Q: What are the two sequences?

A: The target, a STAS/SEC14 domain-containing protein from Pontibacter: MKLHSDGLCELEYDAATDILTARWLQSKTSTLAELSYTMQVLLDTIRNYDIKRLLIDAHEDVEGVSDVEYVDLNVEFAKKLVQTRLQKIARLGNPNHNRENFIEALAEDLLAQPTTLVAFQNFTDERSAIQWLLHD

The starting binder, a nanobody numbered sequentially along its chain: QVQLVQSGGGLVQAGGSLRLSCAASVRLTNILRIGWYRQAPGKQRELVADIGLLGSTKYADSGKGRFTISRDNAKNTVYLQMNRLKPEDTAVYYCHAKLVFRTGEEAWGQGTQVTVSS

Here is the predicted structure of the unmutated complex.
């Protein structure tokens, strides 16, 4: 069931698996404001539907924001994610070492906090990510 | 490139306190982890404490319970509060940062002497 589509991200919920999939689409013209709005819609969807399993498909690069803007967006997003009832987050990454190293460090920092109950893992293969999300 | 400017340090009697400061030339959100190492004469440089993007902290056992690291994002500054200092804490203290987008890139502060007299 498609819950949102705005040309930057598609949100799809699969009731059979209880997985919300957030697919970031390639866009060369996105702005910081548009990305911030779409990330807020994702957070609101997670809260409103009490999502427990999230797949983030981020294999396409976000080309419309600087590295500084990318960091700010993801730090704020991570802080808000720990305030939801998410249990597992799987991410399909991009081989861009600069931004991938940041995401890995951010996740490590998030998971080191004693109040963090969510599990996170980065993947390069969607089937492996779904299998991990479904494994109790 | 990234500059780390240290302040604080000096001479203090055992049992005293000092607060070290490190101001970064970039926003702290551009830094994966920032904190302090120290080096006593004849010893290897060792981690004292650092703090991550989301505020997770790591402390070396030697200062655990006596030292507190904190950050002020508005001032691009991190602080190391050192309480109940011992002569064994005498060393040069270096601010250290590992950067977000340059694999392996690190920045070091100029160093500040901390001397704890008995």
């Amino acid at each position: 069931m498609k819950l949102h589509s705005d040309g930057l991200c598609e949100l799809e919920y699969d009731a059979a698996t209880d997985i919300l999939t957030a697919r970031w689409l390639q866009s060369k013209t996105s702005t910081l404001a548009e990305l911030s709005y779409t990330m807020q819609v994702l957070l609101d969807t997670i809260r409103n539907y009490d999502i427990k399993r999230l797949l983030i498909d981020a294999h396409e690069d976000v080309e419309g924001v600087s590295d500084v803007e990318y960091v700010d967006l993801n730090v704020e997003f991570a802080k808000k994610l720990v305030q939801t009832r998410l249990q597992k987050i799987a991410r399909l990454g991009n081989p861009n070492h600069n931004r991938e190293n940041f995401i890995e460090a951010l996740a490590e920092d998030l998971l080191a906090q004693p109040t963090t109950l969510v599990a996170f893992q980065n993947f390069t293969d969607e089937r492996s990510a779904i299998q991990w999300l479904l494994h109790d | 490139q990234v500059q780390l400017v240290q302040s604080g340090g000096g001479l203090v009697q055992a049992g005293g306190s000092l607060r070290l400061s490190c101001a970064a030339s970039v926003r702290l959100t551009n830094i994966l982890r920032i904190g302090w190492y120290r080096q006593a004469p004849g010893k290897q440089r060792e981690l004292v404490a650092d703090i991550g993007l989301l505020g997770s902290t790591k402390y070396a056992d030697s200062g655990k319970g006596r030292f507190t690291i904190s950050r002020d994002n508005a001032k691009n500054t991190v602080y190391l509060q050192m309480n109940r200092l011992k002569p064994e804490d005498t060393a040069v203290y270096y601010c250290h940062a590992k950067l977000v987008f340059r694999t392996g890139e690190e920045a070091w502060g100029q160093g500040t002497q901390v001397t704890v007299s008995s």

Q: Where does it sit?

A: On a mostly helical target surface, where Val71, Val75, Phe102, Leu106 and Leu110 lie among the acidic Asp72, Glu108 and Asp109. All structures and effects on binding here are computed from a model of the interface, not measured.

Q: What do lysine 98 to arginine and threonine 103 to proline do in the binder's CDR3?

A: Computed binding is about unchanged. Arg98 grazes target Asn101 and Ala105, where lysine had no steady contact. Pro103 rests against target Asn101 but gives up threonine's hydrogen bond to it. The starting design remains the current lead.

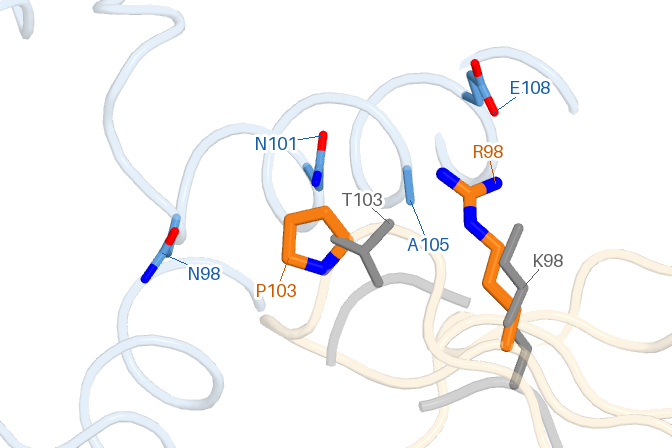
Lysine 98 to arginine and threonine 103 to proline near target Asn101 and Ala105, with old side chains gray, new ones orange and target residues blue. Only one of the repeated predictions is pictured each time, with dashes for its possible hydrogen bonds; a bond that most other predictions lack is treated as absent in the text.

Q: And serine 56 to alanine, arginine 102 to aspartate and glycine 104 to serine?

A: This mutant ranks about level and is set aside. In CDR2, Ala56 loses serine's side-chain hydrogen bond to target Asp109 but keeps the backbone one, and binder Gly55 adds another, perhaps compensating. Neither CDR3 position makes steady contact, before or after.

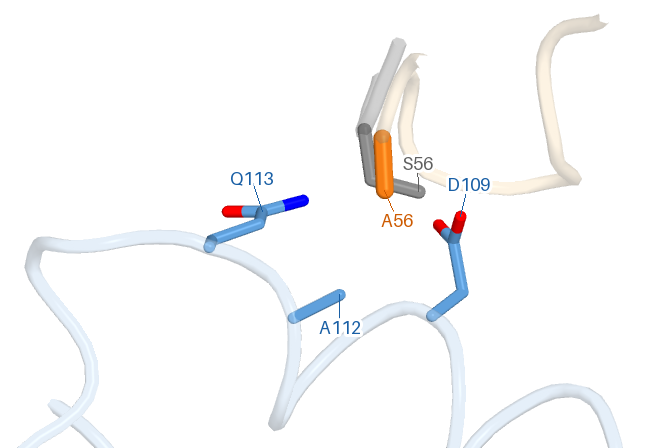
Serine 56 to alanine beside target Asp109, Ala112 and Gln113.

Q: What about asparagine 30 to aspartate, leucine 53 to valine and serine 56 to alanine?

A: Computed binding goes down, and the binder cannot be placed reliably. Leu53 lay against target Phe102, which the shorter valine may not reach. Asn30 only brushed target Val68, but aspartate brings negative charge toward an acidic surface. Either could contribute.

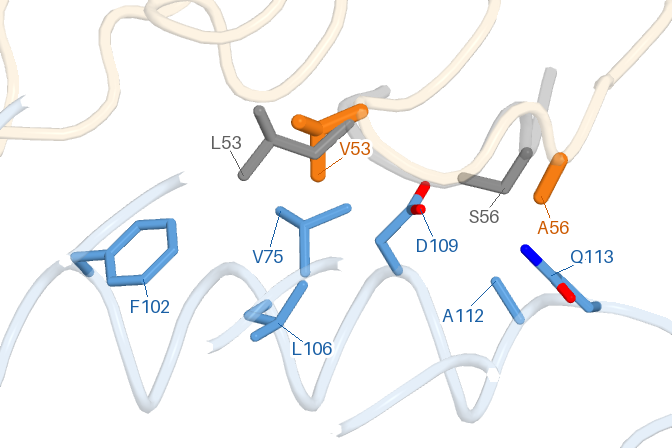
Leucine 53 to valine and serine 56 to alanine near target Phe102 and Asp109.

Q: Threonine 29 to asparagine, leucine 53 to isoleucine and arginine 102 to aspartate?

A: The combination is computed to be favorable and becomes the current lead. Ile53 shifts from target Phe102 to Val75, keeping its backbone hydrogen bond to Asp109. Asn29, like threonine, skims target Val71 and Asp72, and binder position 102 still has no steady partner. Isoleucine's branched shape may fit better, though its effect is not isolated.

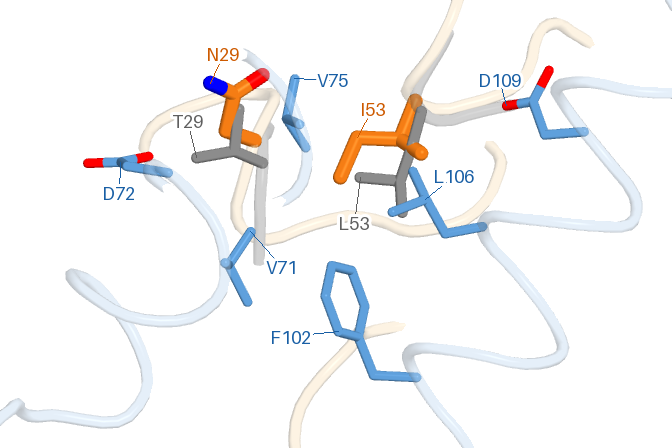
Leucine 53 to isoleucine and threonine 29 to asparagine near target Asp72, Val75 and Phe102.

Q: How do glycine 55 to tyrosine and serine 56 to asparagine fare?

A: They rank lower. Tyr55 loses glycine's light contact with target Asp109 and Gln113, and Asn56 loses both of serine's hydrogen bonds to Asp109. Binder Leu54 also leaves target Lys79, although binder Arg33 gains a salt bridge to Asp109. This turn probably suits small residues.

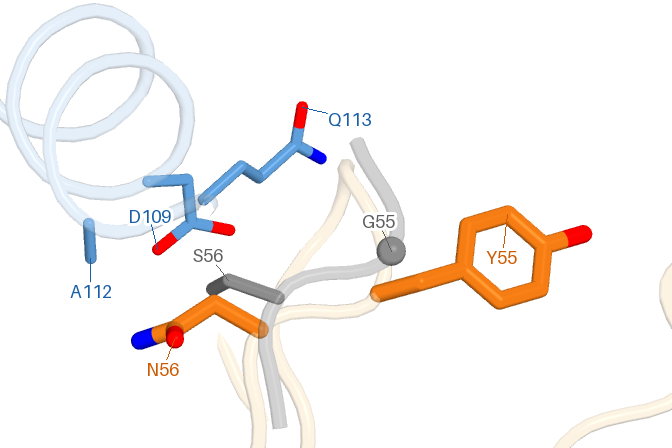
Glycine 55 to tyrosine and serine 56 to asparagine beside target Asp109 and Gln113.

Q: Asparagine 29 to serine, glycine 52 to aspartate and valine 100 to isoleucine?

A: Computed binding falls sharply, with no dependable arrangement of the complex. Asn29 made only light contact, and Val100 leaned on target Phe102. Gly52 sat just by target Asp109, so aspartate there could bring both crowding and repulsion.

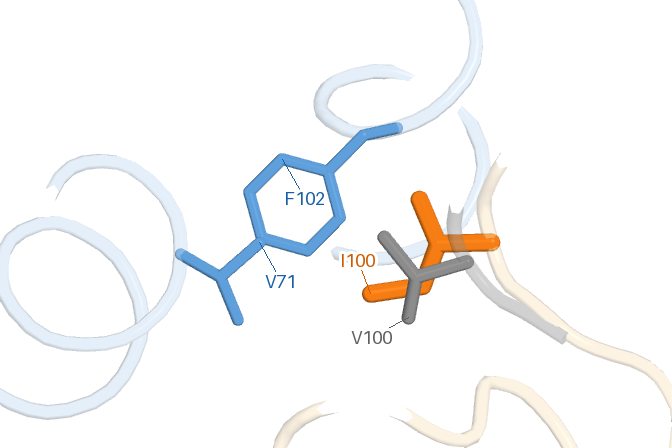
Valine 100 to isoleucine, overlaid on the earlier design's pose, near target Val71 and Phe102.

Q: What happens with arginine 27 to alanine and isoleucine 53 to phenylalanine?

A: The mutant ranks far lower, and its position is uncertain. Alanine cannot make the salt bridge from Arg27, in CDR1, to target Asp72. A rigid aromatic ring may also fit poorly where Ile53 met target Val75.

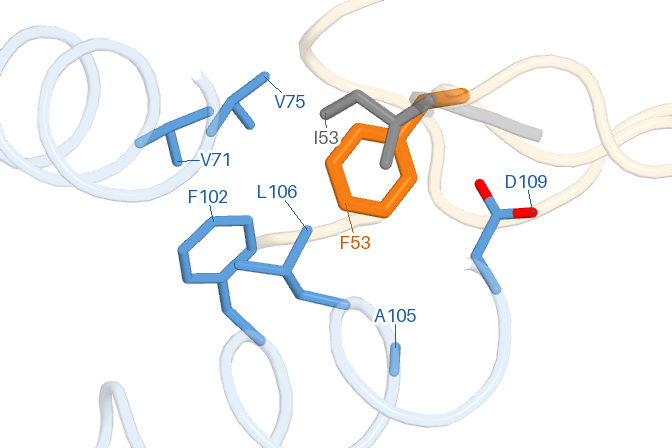
Isoleucine 53 to phenylalanine among target Val75, Phe102 and Leu106.

Q: Leucine 54 to tryptophan with threonine 103 to histidine?

A: The pair is computed to be unfavorable. Trp54 keeps leucine's contacts with target Val75, Lys79, Leu106 and Leu110, reaches Ala78 and hydrogen-bonds to Leu106's backbone. But binder positions 53, 54 and 56 all lose hydrogen bonds to target Asp109, though binder Arg33 gains its salt bridge. His103 loses threonine's faint contact with target Asn101. The large ring seems to displace CDR2.

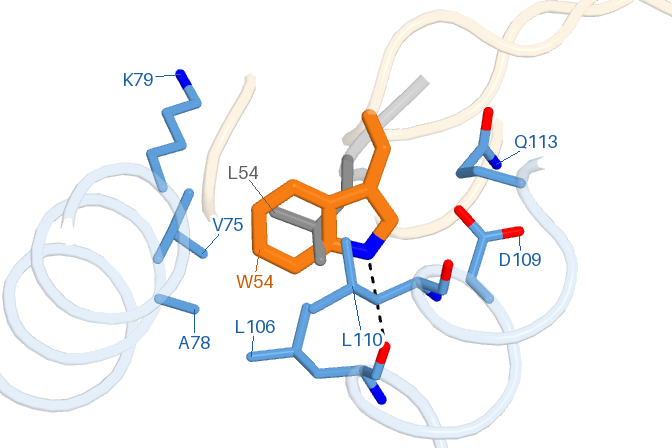
Leucine 54 to tryptophan among target Ala78, Lys79, Leu106 and Leu110.

Q: Asparagine 29 to tryptophan, isoleucine 53 to glutamate and phenylalanine 101 to arginine?

A: Computed binding drops steeply, and no trustworthy pose emerges. Ile53 and Phe101 covered target Val75 and Val71, nonpolar surfaces that charged replacements would suit poorly. Trp29 also adds bulk near target Asp72.

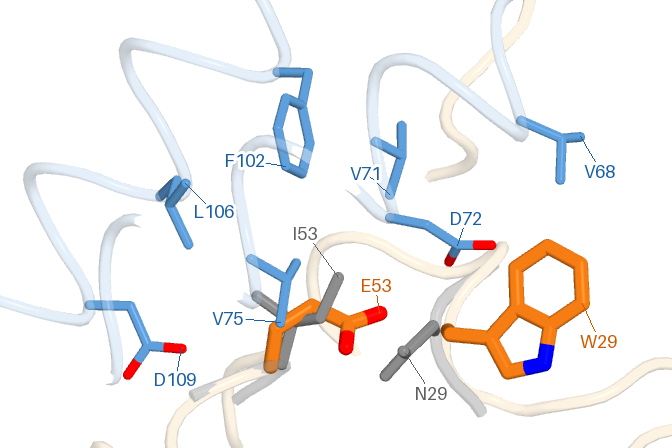
Isoleucine 53 to glutamate and asparagine 29 to tryptophan near target Asp72, Val75 and Asp109.

Q: Arginine 27 to tyrosine, leucine 54 to phenylalanine and phenylalanine 101 to histidine?

A: This mutant ranks lower, with its placement unresolved. Tyrosine lacks the charge to pair with target Asp72, Phe54 may crowd leucine's niche, and histidine is a more polar cover for target Val71. Their separate effects are unknown.

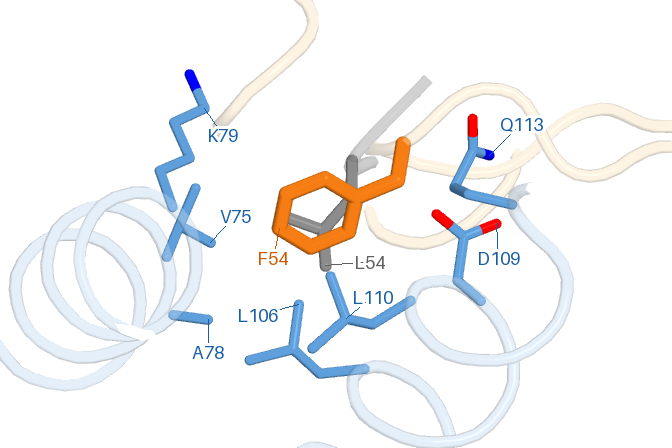
Leucine 54 to phenylalanine near target Lys79, Leu106 and Leu110.

Q: And arginine 27 to tyrosine with leucine 54 to alanine?

A: That is computed to be strongly unfavorable, again without a reliable pose. The charge facing target Asp72 is gone, and alanine is probably too short to span target Val75, Leu106 and Leu110 as leucine did.

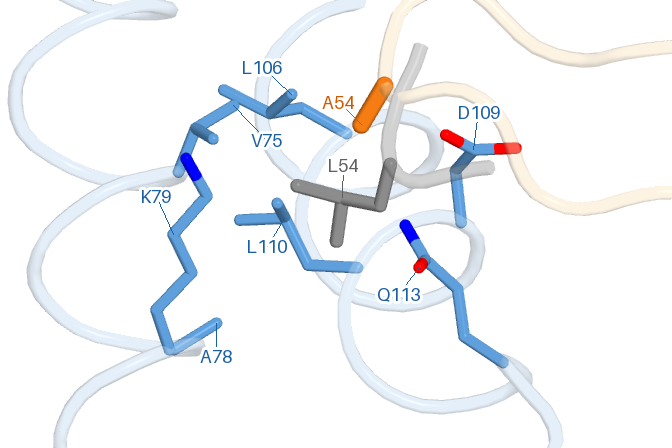
Leucine 54 to alanine near target Val75, Leu106 and Leu110.

Q: What of leucine 32 to alanine and threonine 103 to proline?

A: Computed binding goes up, making this the current lead. Ala32 only grazes target Ala105, where leucine sat firmly, while Pro103 meets target Asn101 more fully than threonine did. Binder Ile53 moves from target Val75 onto Phe102 and Ala105, and binder Arg33 forms a salt bridge with target Asp109. Trimming Leu32 may let its neighbors settle closer.

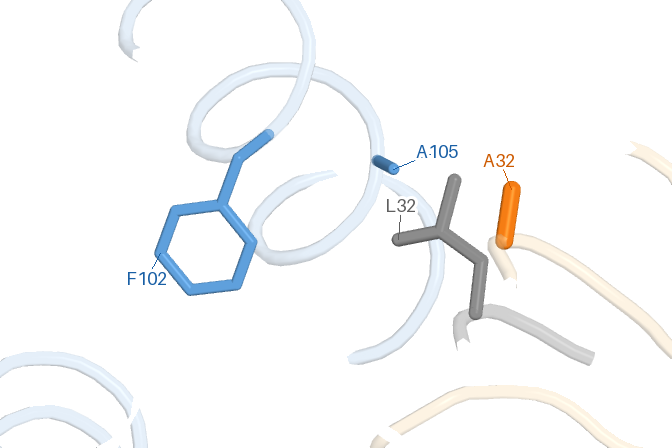
Leucine 32 to alanine beside target Phe102 and Ala105.

Q: Arginine 27 to glutamate and isoleucine 53 to methionine?

A: The mutant ranks lower. Glu27 puts a like charge near target Asp72, replacing a salt bridge, and binder Arg33 loses its bridge to target Asp109. Met53 keeps isoleucine's nonpolar contacts and adds a backbone hydrogen bond to Asp109, so the charge reversal is the likelier cause.

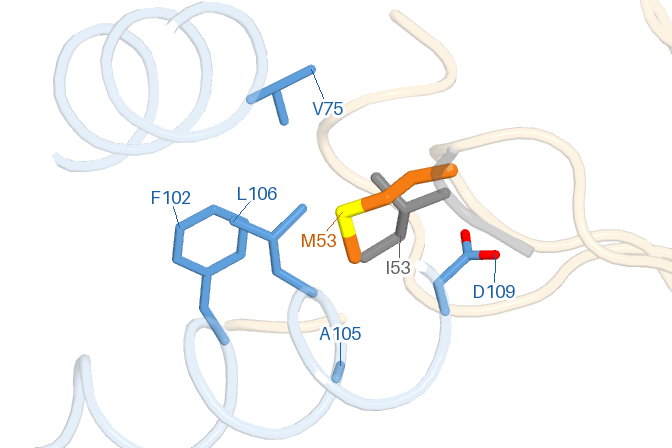
Isoleucine 53 to methionine among target Phe102, Ala105 and Leu106.

Q: Glycine 52 to tyrosine and leucine 54 to serine?

A: Computed binding goes far down, leaving the pose in doubt. Tyrosine may not fit where glycine bordered target Asp109, and small, polar serine is a poor replacement for leucine against target Leu106 and Leu110.

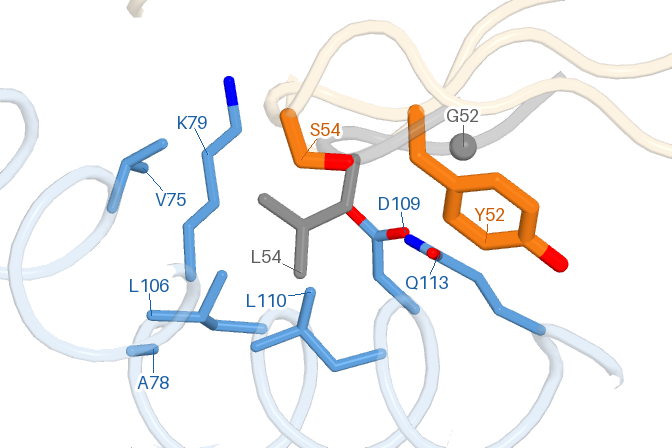
Glycine 52 to tyrosine and leucine 54 to serine near target Leu106, Asp109 and Leu110.

Q: Serine 56 to alanine and glycine 104 to serine?

A: These rank higher and are carried into the current lead. Ala56 trades serine's side-chain hydrogen bond for packing against target Asp109, keeping the backbone bond and its contact with target Ala112. Position 104 still has no steady partner, but binder Val100 and Phe101 gain backbone hydrogen bonds to target Phe102 and Asn101. Both substitutions appeared in a neutral mutant earlier, so their value seems to depend on the surrounding residues.

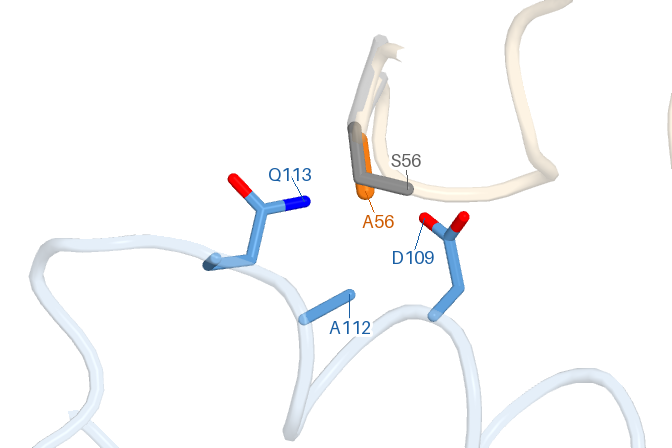
Serine 56 to alanine beside target Asp109 and Ala112.

Q: Lysine 58 to arginine, lysine 98 to arginine and glutamate 106 to threonine?

A: The set is computed to be favorable and is kept. Arg98 forms a salt bridge with target Glu108, where lysine had no steady contact. Binder Ile53 gains packing with target Val75 and Asp109 while leaving Ala105. Binder positions 58 and 106 stay without steady partners. The bridge is a plausible cause, although Arg98 did not form it in the earlier mutant.

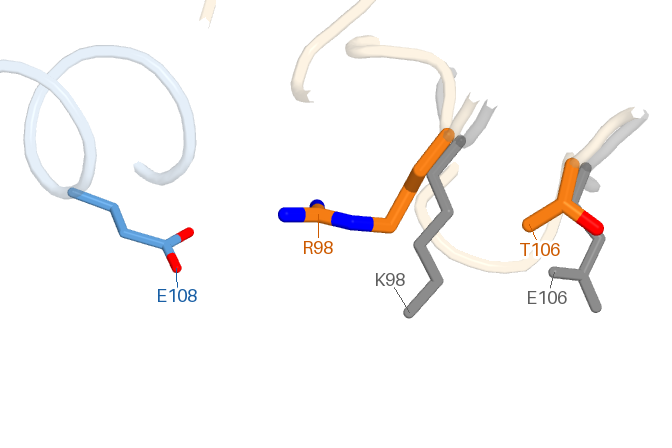
Lysine 98 to arginine and glutamate 106 to threonine, with target Glu108.

Q: Which design is best overall?

A: That last mutant ranks far higher than the start and has a confidently predicted interface. Its sequence: QVQLVQSGGGLVQAGGSLRLSCAASVRLNNIARIGWYRQAPGKQRELVADIGILGATRYADSGKGRFTISRDNAKNTVYLQMNRLKPEDTAVYYCHARLVFDPSETAWGQGTQVTVSS

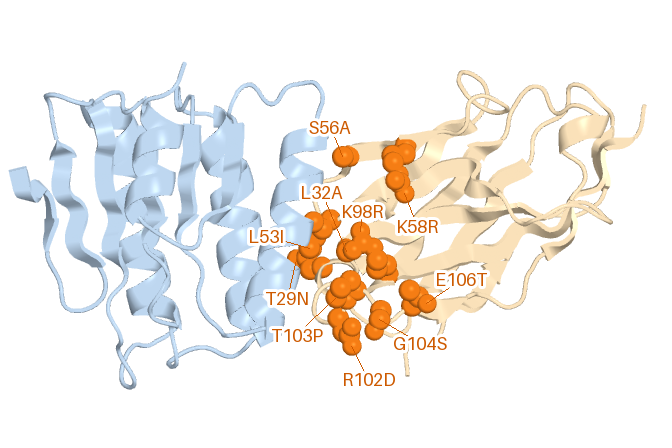
The final complex, target pale blue and binder pale orange, with side chains that differ from the start as orange spheres.

Q: What does this target want from a binder?

A: The predictions favor a nonpolar core of moderate size. Binder Ile53 and Leu54 cover target Val75, Phe102, Leu106 and Leu110, while binder Val100, Phe101 and Pro103 lie along target Phe102, Val71 and Asn101. The binder's backbone from 53 to 56 hydrogen-bonds to target Asp109, apparently helped by small residues at 52, 55 and 56, and alanine is accommodated at 32. Around this core, binder arginines 27, 33 and 98 pair with target Asp72, Asp109 and Glu108, and binder Asn29 hydrogen-bonds to Asp72.

The predictions disfavor losing Arg27, placing acids near the target's aspartates, adding bulk to the CDR2 turn, shrinking Leu54 or making the core polar. Because every mutant combines substitutions, these preferences for individual positions remain inferences.